Side-chain swaps in a minibinder against the autoproteolytic subunit of DNA polymerase V

The target was the translesion error-prone DNA polymerase V autoproteolytic subunit from Bacteroidota.

Target sequence: MEEALKRRVLDIALPFVNTSIPAGFPTPALDYQEEEIDLSRILQPNPNSSFIIKVKGDSMTDANIPDGCMAVVDRSIRPGTGDIIVAALNGEYTVKRLVKAGRSWVLHPENAFYKPIVITEDCDFQVWGVVTAVIVDMRK

Starting binder sequence: SIPGLRQAQANLLMQMGDLRAAYAALDELLAAIRREASDSPEEQELVRTLVERRAEFRRLLEAGDRESARRELVRIMTVVFEYKDLQIAREQQ

Predicted complex (target, then binder):
Amino acid sequence: MEEALKRRVLDIALPFVNTSIPAGFPTPALDYQEEEIDLSRILQPNPNSSFIIKVKGDSMTDANIPDGCMAVVDRSIRPGTGDIIVAALNGEYTVKRLVKAGRSWVLHPENAFYKPIVITEDCDFQVWGVVTAVIVDMRK
Amino acid sequence: SIPGLRQAQANLLMQMGDLRAAYAALDELLAAIRREASDSPEEQELVRTLVERRAEFRRLLEAGDRESARRELVRIMTVVFEYKDLQIAREQQ
């Protein structure tokens, strides 16, 4: 009990300004006040089942996932059609949108210069998890 | 005093683009898994698999077969995720 109370809390509390206010709302200024948010909880609501991986390549740029960004991946989410996933495919890891097309699963890039990949029984395919957030470092 | 399993996994993920650095990070990760793994048959099987795949990864690196080594590293990571799933399930009992 006391040892748990002595542990450091690594909450990252940042000022937050909510400027998104519906038209015609009578008291938007109260929702405007400077709040704090905990980025750790926002980015990793399931920290035990989540990890961060660096994205390599530009096959997902139309989904705002550029080369060199970090993807937050959650293994507790069962992947479904429309999800962006990280997967091991034939000895490489990749980030793609998972799409069900008829009876087949397809890894769909979000860049027109790349072709979709149909997942067949011959593929060495393992899902690592569903991408839930992306972090882009705007300073290069 | 303790690079825990989470930190060791993060270090390996960071080194995925440099196969020799990844091999060094894998040593630390396997040591962390061996300290933490239970005696359950499922966890012990994954530990054995990781030991075997690490040896194959080293052999491929020494042979200069970079493509096969990269494929083996990705398979190692998949097994590490499977181990983490078992660890999480054990802690939730």
């Amino acid at each position: 009990m006391e040892e748990a109370l002595k542990r450091r809390v690594l909450d990252i509390a940042l000022p937050f300004v909510n400027t998104s206010i519906p038209a015609g709302f009578p008291t938007p200024a109260l929702d405007y006040q400077e709040e704090e948010i905990d980025l750790s909880r926002i980015l990793q609501p399931n920290p035990n089942s989540s990890f961060i991986i660096k994205v390599k390549g530009d096959s997902m740029t139309d989904a705002n996932i550029p080369d060199g960004c970090m993807a937050v991946v959650d293994r507790s989410i069962r992947p479904g059609t429309g999800d962006i996933i990280v997967a091991a495919l034939n000895g490489e890891y990749t980030v793609k949108r998972l799409v069900k097309a008829g009876r087949s699963w397809v890894l769909h890039p979000e860049n027109a210069f790349y072709k979709p990949i149909v997942i067949t029984e011959d593929c060495d395919f393992q899902v690592w998890g569903v991408v839930t957030a992306v972090i882009v470092d705007m300073r290069k | 005093s303790i690079p825990g399993l989470r930190q060791a996994q993060a270090n390996l993920l960071m080194q995925m683009g440099d196969l020799r650095a990844a091999y060094a990070a894998l040593d630390e990760l396997l040591a962390a898994i061996r300290r933490e793994a239970s005696d359950s048959p499922e966890e012990q099987e994954l530990v054995r698999t990781l030991v075997e795949r690490r040896a194959e990864f080293r052999r491929l690196l020494e042979a200069g077969d970079r493509e096969s080594a990269r494929r083996e590293l990705v398979r190692i990571m998949t097994v590490v995720f499977e181990y983490k799933d078992l660890q999480i399930a054990r802690e939730q009992q």

All structures and effects on binding described here were computed, not measured, and reflect a prediction model's assessment of the interface.

1. The first variant combined V74→Y and T78→L in the binder's helix 4. V74 had rested against target A88, G91, E92 and W128, while T78 had touched target Q126 and hydrogen-bonded to W128. The variant greatly underperformed the starting design in silico, which remained the template. No reliable binding pose emerged. Tyrosine may have been too bulky, and leucine lacks threonine's hydroxyl, but the two effects could not be separated.

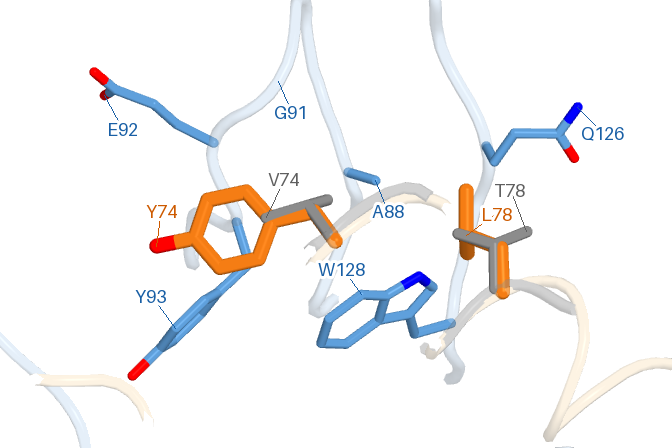
V74→Y and T78→L, laid onto the template's pose near target A88, G91, E92, Q126 and W128, with old side chains gray, new ones orange and target residues blue. In every panel, a dashed line is a polar contact in that particular model; the text counts only contacts that most of the models share.

2. R71→L replaced a helix 4 arginine that lay against target G91. Predicted binding was far weaker, and the swap was dropped. The model could not place this binder with confidence. A branched aliphatic side chain may suit this polar target loop poorly, although the arginine's modest contact did not explain so large a loss.

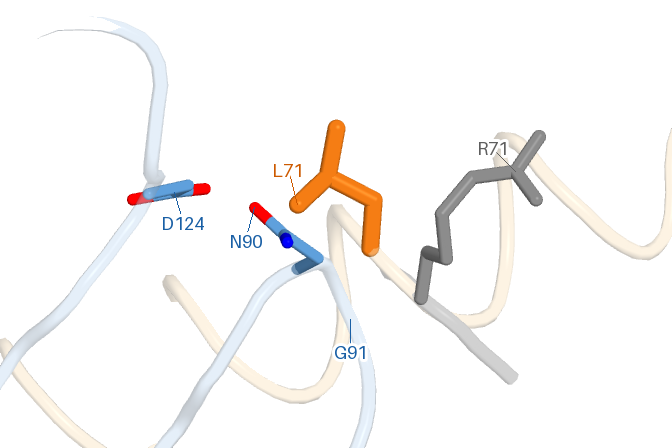
R71→L beside target N90, G91 and D124.

3. M77→V shortened a helix 4 side chain that contacted target W128. By the model, the variant was more likely to bind, and it became the template. Valine still met W128, perhaps covering the ring with less flexibility to lose on binding than methionine.

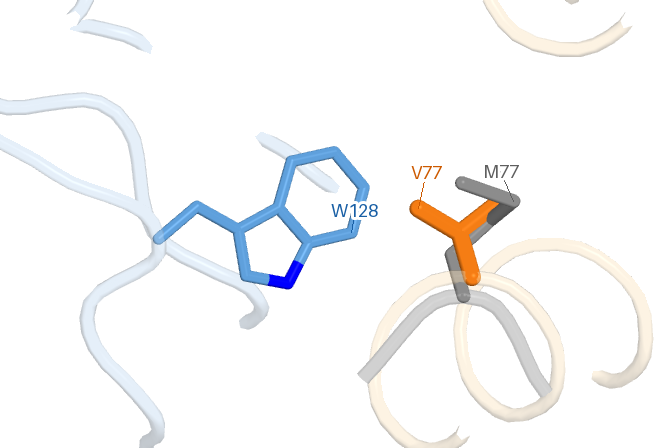
M77→V beside target W128.

4. T78→E and F81→W were made together. T78 had contacted target Q126 and hydrogen-bonded to W128, and F81 had nestled among target F51, R75 and W128. The pair fell far below the template in silico and was discarded. No dependable pose was found. Burying a charge at 78 or crowding the aromatic patch at 81 could each have been responsible.

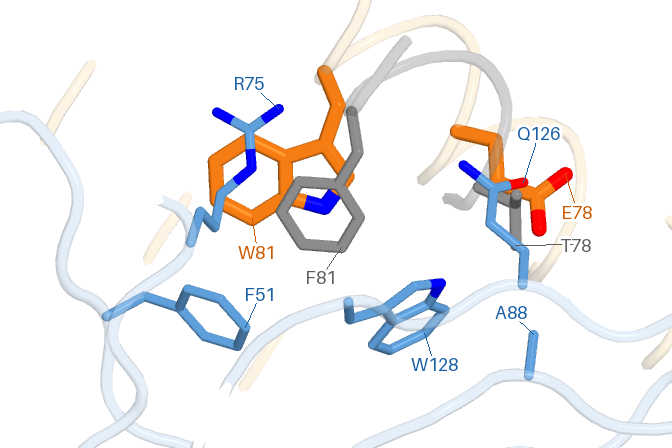
T78→E and F81→W near target F51, R75, Q126 and W128.

5. R70→A removed a positive charge in helix 4 that sat close to the like charge of target K56. Predicted binding was essentially unchanged, and the template stood. Alanine only grazed target G91. Binder R6 gained a hydrogen bond to target Q44, and binder E67 no longer lay near the like-charged target E92. These apparent repulsions were probably cheap, as is common at a solvent-exposed edge.

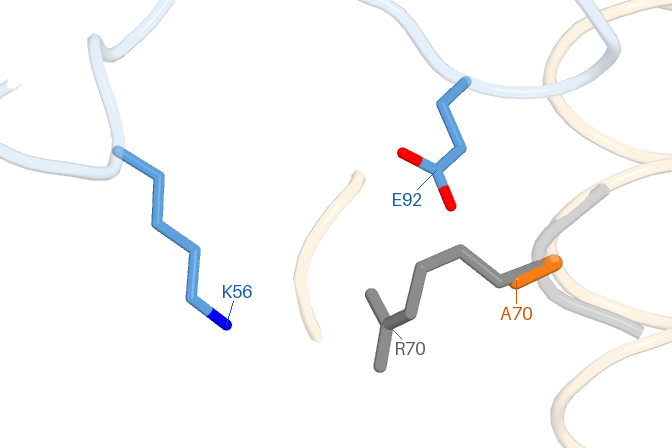
R70→A with target K56 and E92.

6. L13→D in helix 1 was paired with R71→K. L13 had leaned on target F51, and R71 on target G91. The model judged this variant much less likely to bind, so neither swap was kept. The pose shifted, and D13 made no lasting target contact, while K71 still reached G91. Replacing a hydrophobic partner of F51 with a charge was the more plausible cause, though it was not isolated.

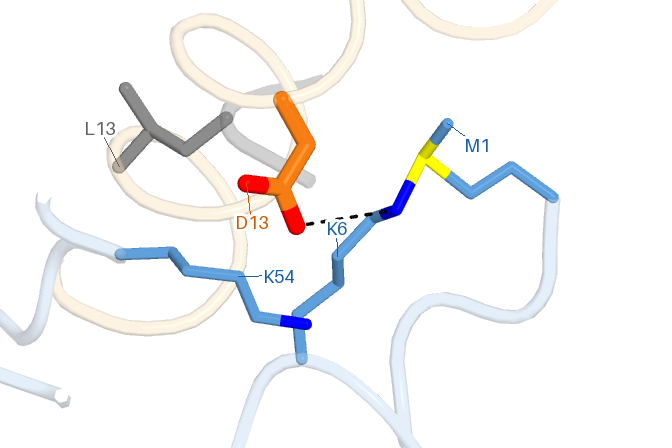
L13→D, with the old binder laid onto the new pose, near target M1, K6 and K54.

7. Q7→A trimmed a helix 1 glutamine that only brushed target E3. The variant underperformed in silico and was set aside. Alanine had no persistent contact with the target, but the loss of so faint an interaction did not readily account for the result.

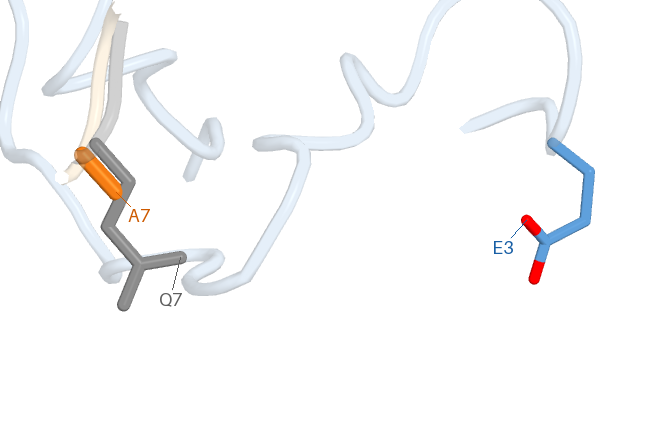
Q7→A with target E3.

8. M14→A in helix 1 accompanied V74→L. M14 had no consistent target contact, whereas V74 sat against target A88, G91, E92 and W128. Predicted binding was weaker, and the template was retained. Leucine kept valine's partners, and A14 stayed clear of the target. Binder M16, R71 and I88 picked up contacts with target W128, N90 and N48, respectively, and binder E67 left the vicinity of target E92. The contacts did not explain the decline, which may have reflected a strained fit at 74 or lost methionine packing.

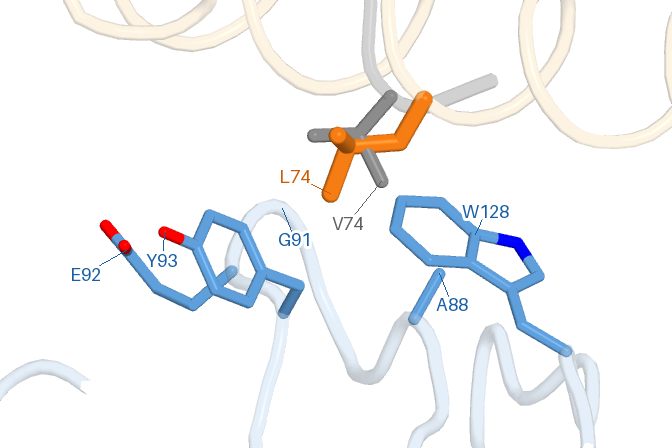
V74→L among target A88, G91, E92, Y93 and W128.

9. F81→L and K84→F both lay in helix 4. F81 had contacted target F51, R75 and W128, and K84 had no stable partner on the target. This variant outperformed the template in silico and replaced it. Leucine retained the same partners, while F84 remained off the interface. Binder R6 gained hydrogen bonds to the backbone of target N48 and S50, and binder I88 met N48. The smaller leucine may have let the binder settle better, but an indirect effect of F84 was also possible.

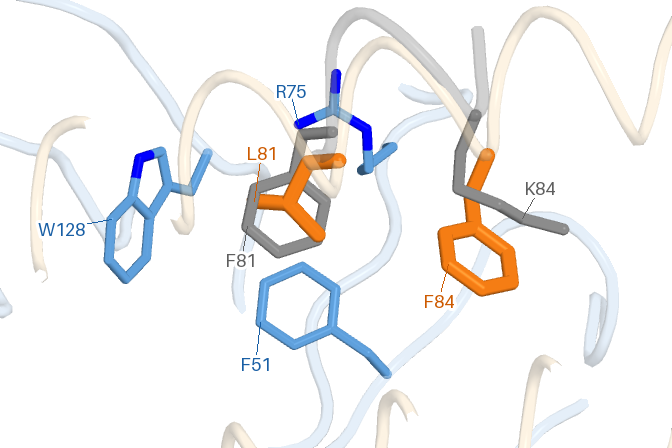
F81→L and K84→F with target F51, R75 and W128.

10. R70→Y put an aromatic ring in place of an arginine that now just skimmed target G91. The variant was about as likely to bind as the template, by the model, and was not adopted. Tyrosine lay against target E92. Together with the alanine result, this suggested that position 70 contributed little.

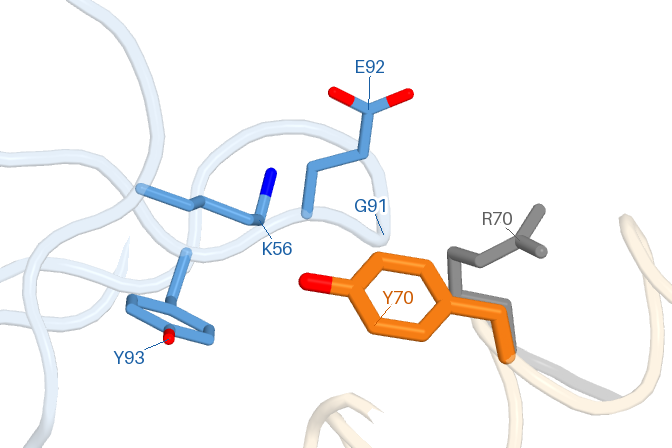
R70→Y near target K56, G91, E92 and Y93.

11. A10→Q in helix 1 was combined with I88→L in helix 4. A10 had made no regular target contact, and I88 had touched target N48. Predicted binding was stronger, and both swaps entered the template. Q10 rested on target I52 and hydrogen-bonded to its backbone, while L88 contacted both N48 and S49 of the target. The glutamine amide plausibly satisfied an exposed backbone group on the strand, and leucine may have covered the loop better. Neither was tested alone.

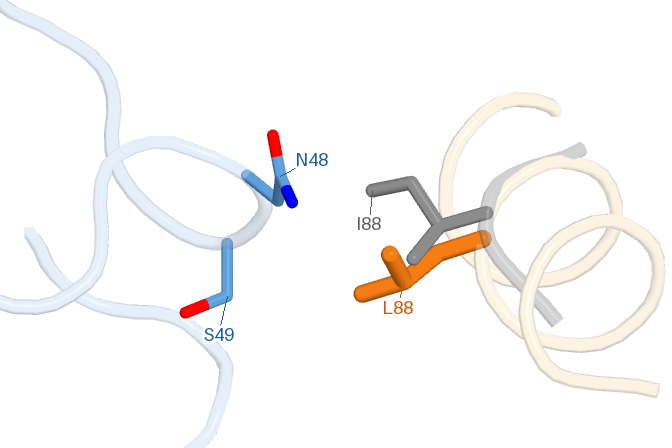
I88→L beside target N48 and S49.

12. R71→W and V74→T altered neighbouring turns of helix 4. R71 had touched target G91, and V74 target A88, G91, E92 and W128. The variant matched the template in silico without displacing it. W71 spread over target N90, G91 and D124 and hydrogen-bonded to the N90 backbone, but T74 retained only G91 and E92. Binder M16 reached target W128, and binder R70 and R75 formed salt bridges with target E92 and D124, respectively. Gains may have offset lost packing at 74. A positive charge at 71 was apparently dispensable in this combination.

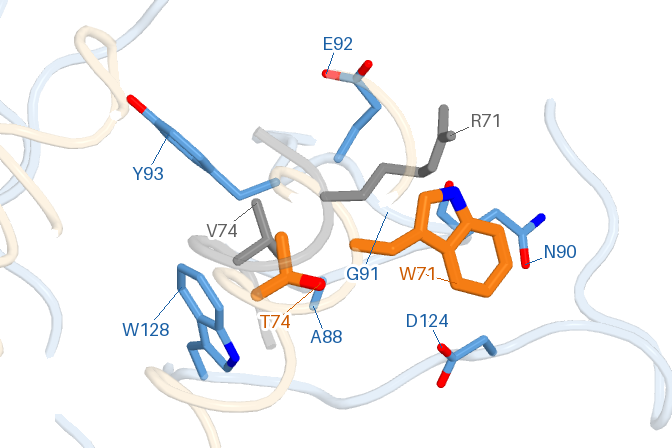
R71→W and V74→T near target A88, N90, G91, E92, D124 and W128.

13. E72→I exchanged a helix 4 glutamate, which had no sustained target contact, for a hydrophobic residue. Predicted binding hardly changed, and the swap was not carried forward. Isoleucine also stayed away from the target, which probably explained the indifference.

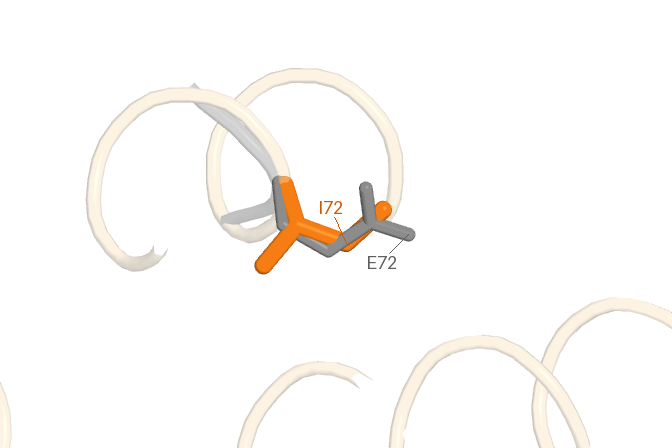
E72→I, with no target residue close enough to be drawn.

14. L13→I was paired with A24→P in helix 2. L13 had contacted target F51, while A24 lay off the interface. The model found binding about equally likely, so the template stayed. I13 touched target F51 and I53, P24 remained uninvolved, and binder M14 and M16 gained contacts with target I52 and W128, respectively. Isoleucine seemed an adequate hydrophobic substitute, though the extra packing brought no net benefit.

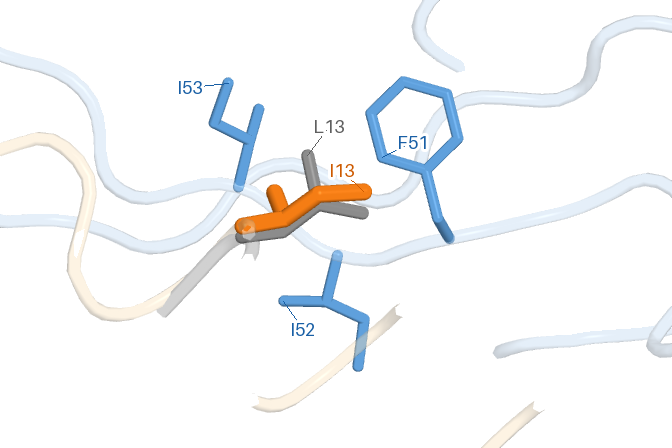
L13→I against target F51, I52 and I53.

15. R6→H and L13→I changed helix 1 residues that had rested on target N48 and F51, respectively. Performance in silico was level with the template, and neither swap was retained. Histidine kept the N48 contact, and I13, M14 and M16 of the binder behaved as in the preceding variant. Position 6 therefore did not appear to need arginine specifically.

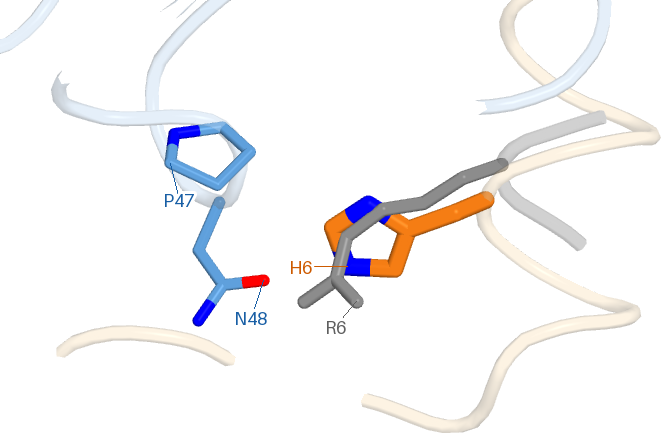
R6→H beside target P47 and N48.

16. T49→E in helix 3 came with E82→K in helix 4. T49 had no enduring target contact, and E82 only grazed target R75. Predicted binding stayed about the same, as did the template. E49 remained off the interface, and K82 lightly brushed target R75 and Q126. Position 82 was probably too peripheral for its charge reversal to matter.

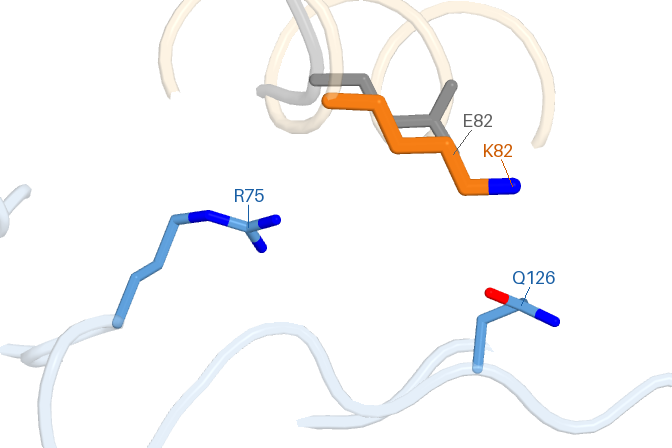
E82→K near target R75 and Q126.

17. L13→R and L81→R replaced leucines that both contacted target F51, with L81 also touching target R75 and W128. The variant was far less likely to bind, by the model, and was rejected. It yielded no trustworthy pose. Both swaps introduced charge at a hydrophobic patch, and R81 may also have repelled target R75, but their separate costs were unknown.

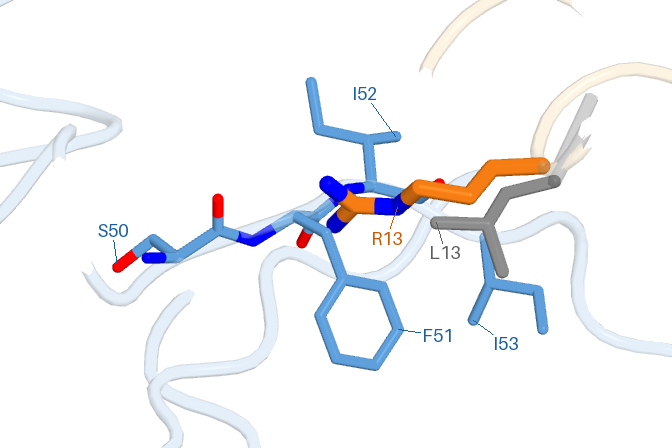
L13→R, laid onto the template's pose near target S50, F51, I52 and I53.

18. L13→S put a small polar residue in place of the leucine on target F51. Predicted binding was weaker, and leucine was kept. Serine made only glancing contact with target F51, I52 and I53. Binder R70 formed a salt bridge with target E92, while binder E67 approached that same negative charge. This single swap supported the inference that position 13 needed hydrophobic bulk.

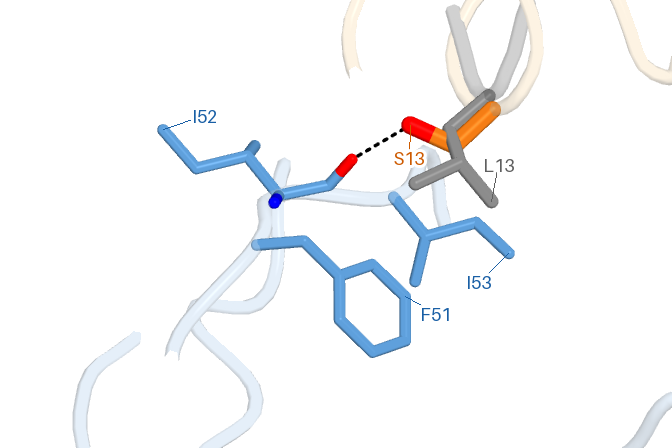
L13→S near target F51, I52 and I53.

19. L81→I exchanged the leucine among target F51, R75 and W128 for its isomer. The variant underperformed in silico and was not kept. Isoleucine had the same partners, and binder M16 gained a contact with W128, so the contacts did not explain the loss. Branching nearer the backbone may have suited the helix or this site less well.

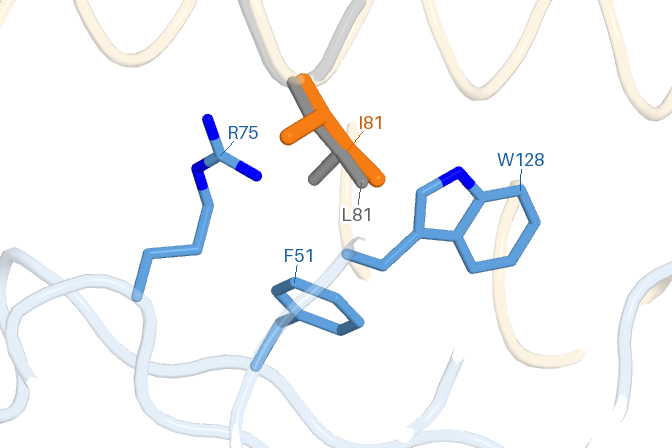
L81→I among target F51, R75 and W128.

The best design overall was variant 11, which carried A10→Q, M77→V, F81→L, K84→F and I88→L. It far outperformed the starting design in silico, and its interface was modelled with confidence.

Final binder sequence: SIPGLRQAQQNLLMQMGDLRAAYAALDELLAAIRREASDSPEEQELVRTLVERRAEFRRLLEAGDRESARRELVRIVTVVLEYFDLQLAREQQ

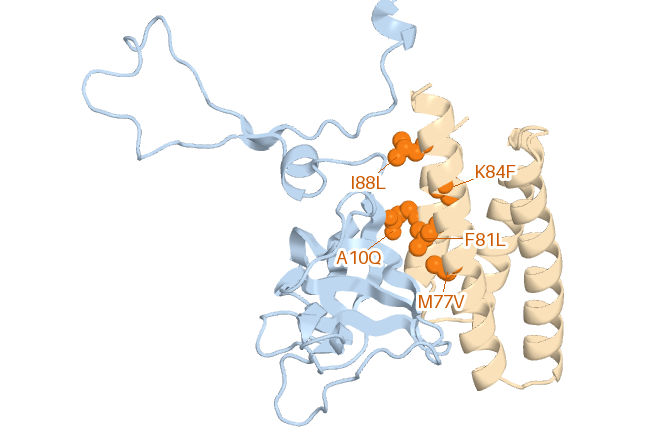
The whole final complex, with the target pale blue, the binder pale orange and side chains that differ from the start shown as orange spheres.

The predictions favored a binder that covered target F51 and W128 with moderately sized hydrophobic side chains: leucine or isoleucine at binder position 13, valine at 74 and 77, and leucine at 81. Binder M14 and M16 extended this surface to target M70 and Y93. Around it, the preferred design placed hydrogen bonds from Q10 to the target's I52 backbone and from T78 to target W128, and a salt bridge from D85 to target R75. Binder R6 and L88 lay against the target's N48 loop. Position 71 accepted arginine or, alongside T74, tryptophan, perhaps because both offer a long, flat, hydrogen-bonding side chain. Positions 6, 24, 49, 70, 72 and 82 tolerated the changes tried.

The single swaps argued against alanine at 7, serine at 13, leucine at 71 and isoleucine at 81. The paired swaps, with less certainty about the cause, disfavored charge at 13, 78 or 81, larger residues at 74, leucine at 78 and tryptophan at 81. Added contacts alone did not reliably strengthen predicted binding, and the shape and chemistry of the side chains near target F51 and W128 appeared to matter more.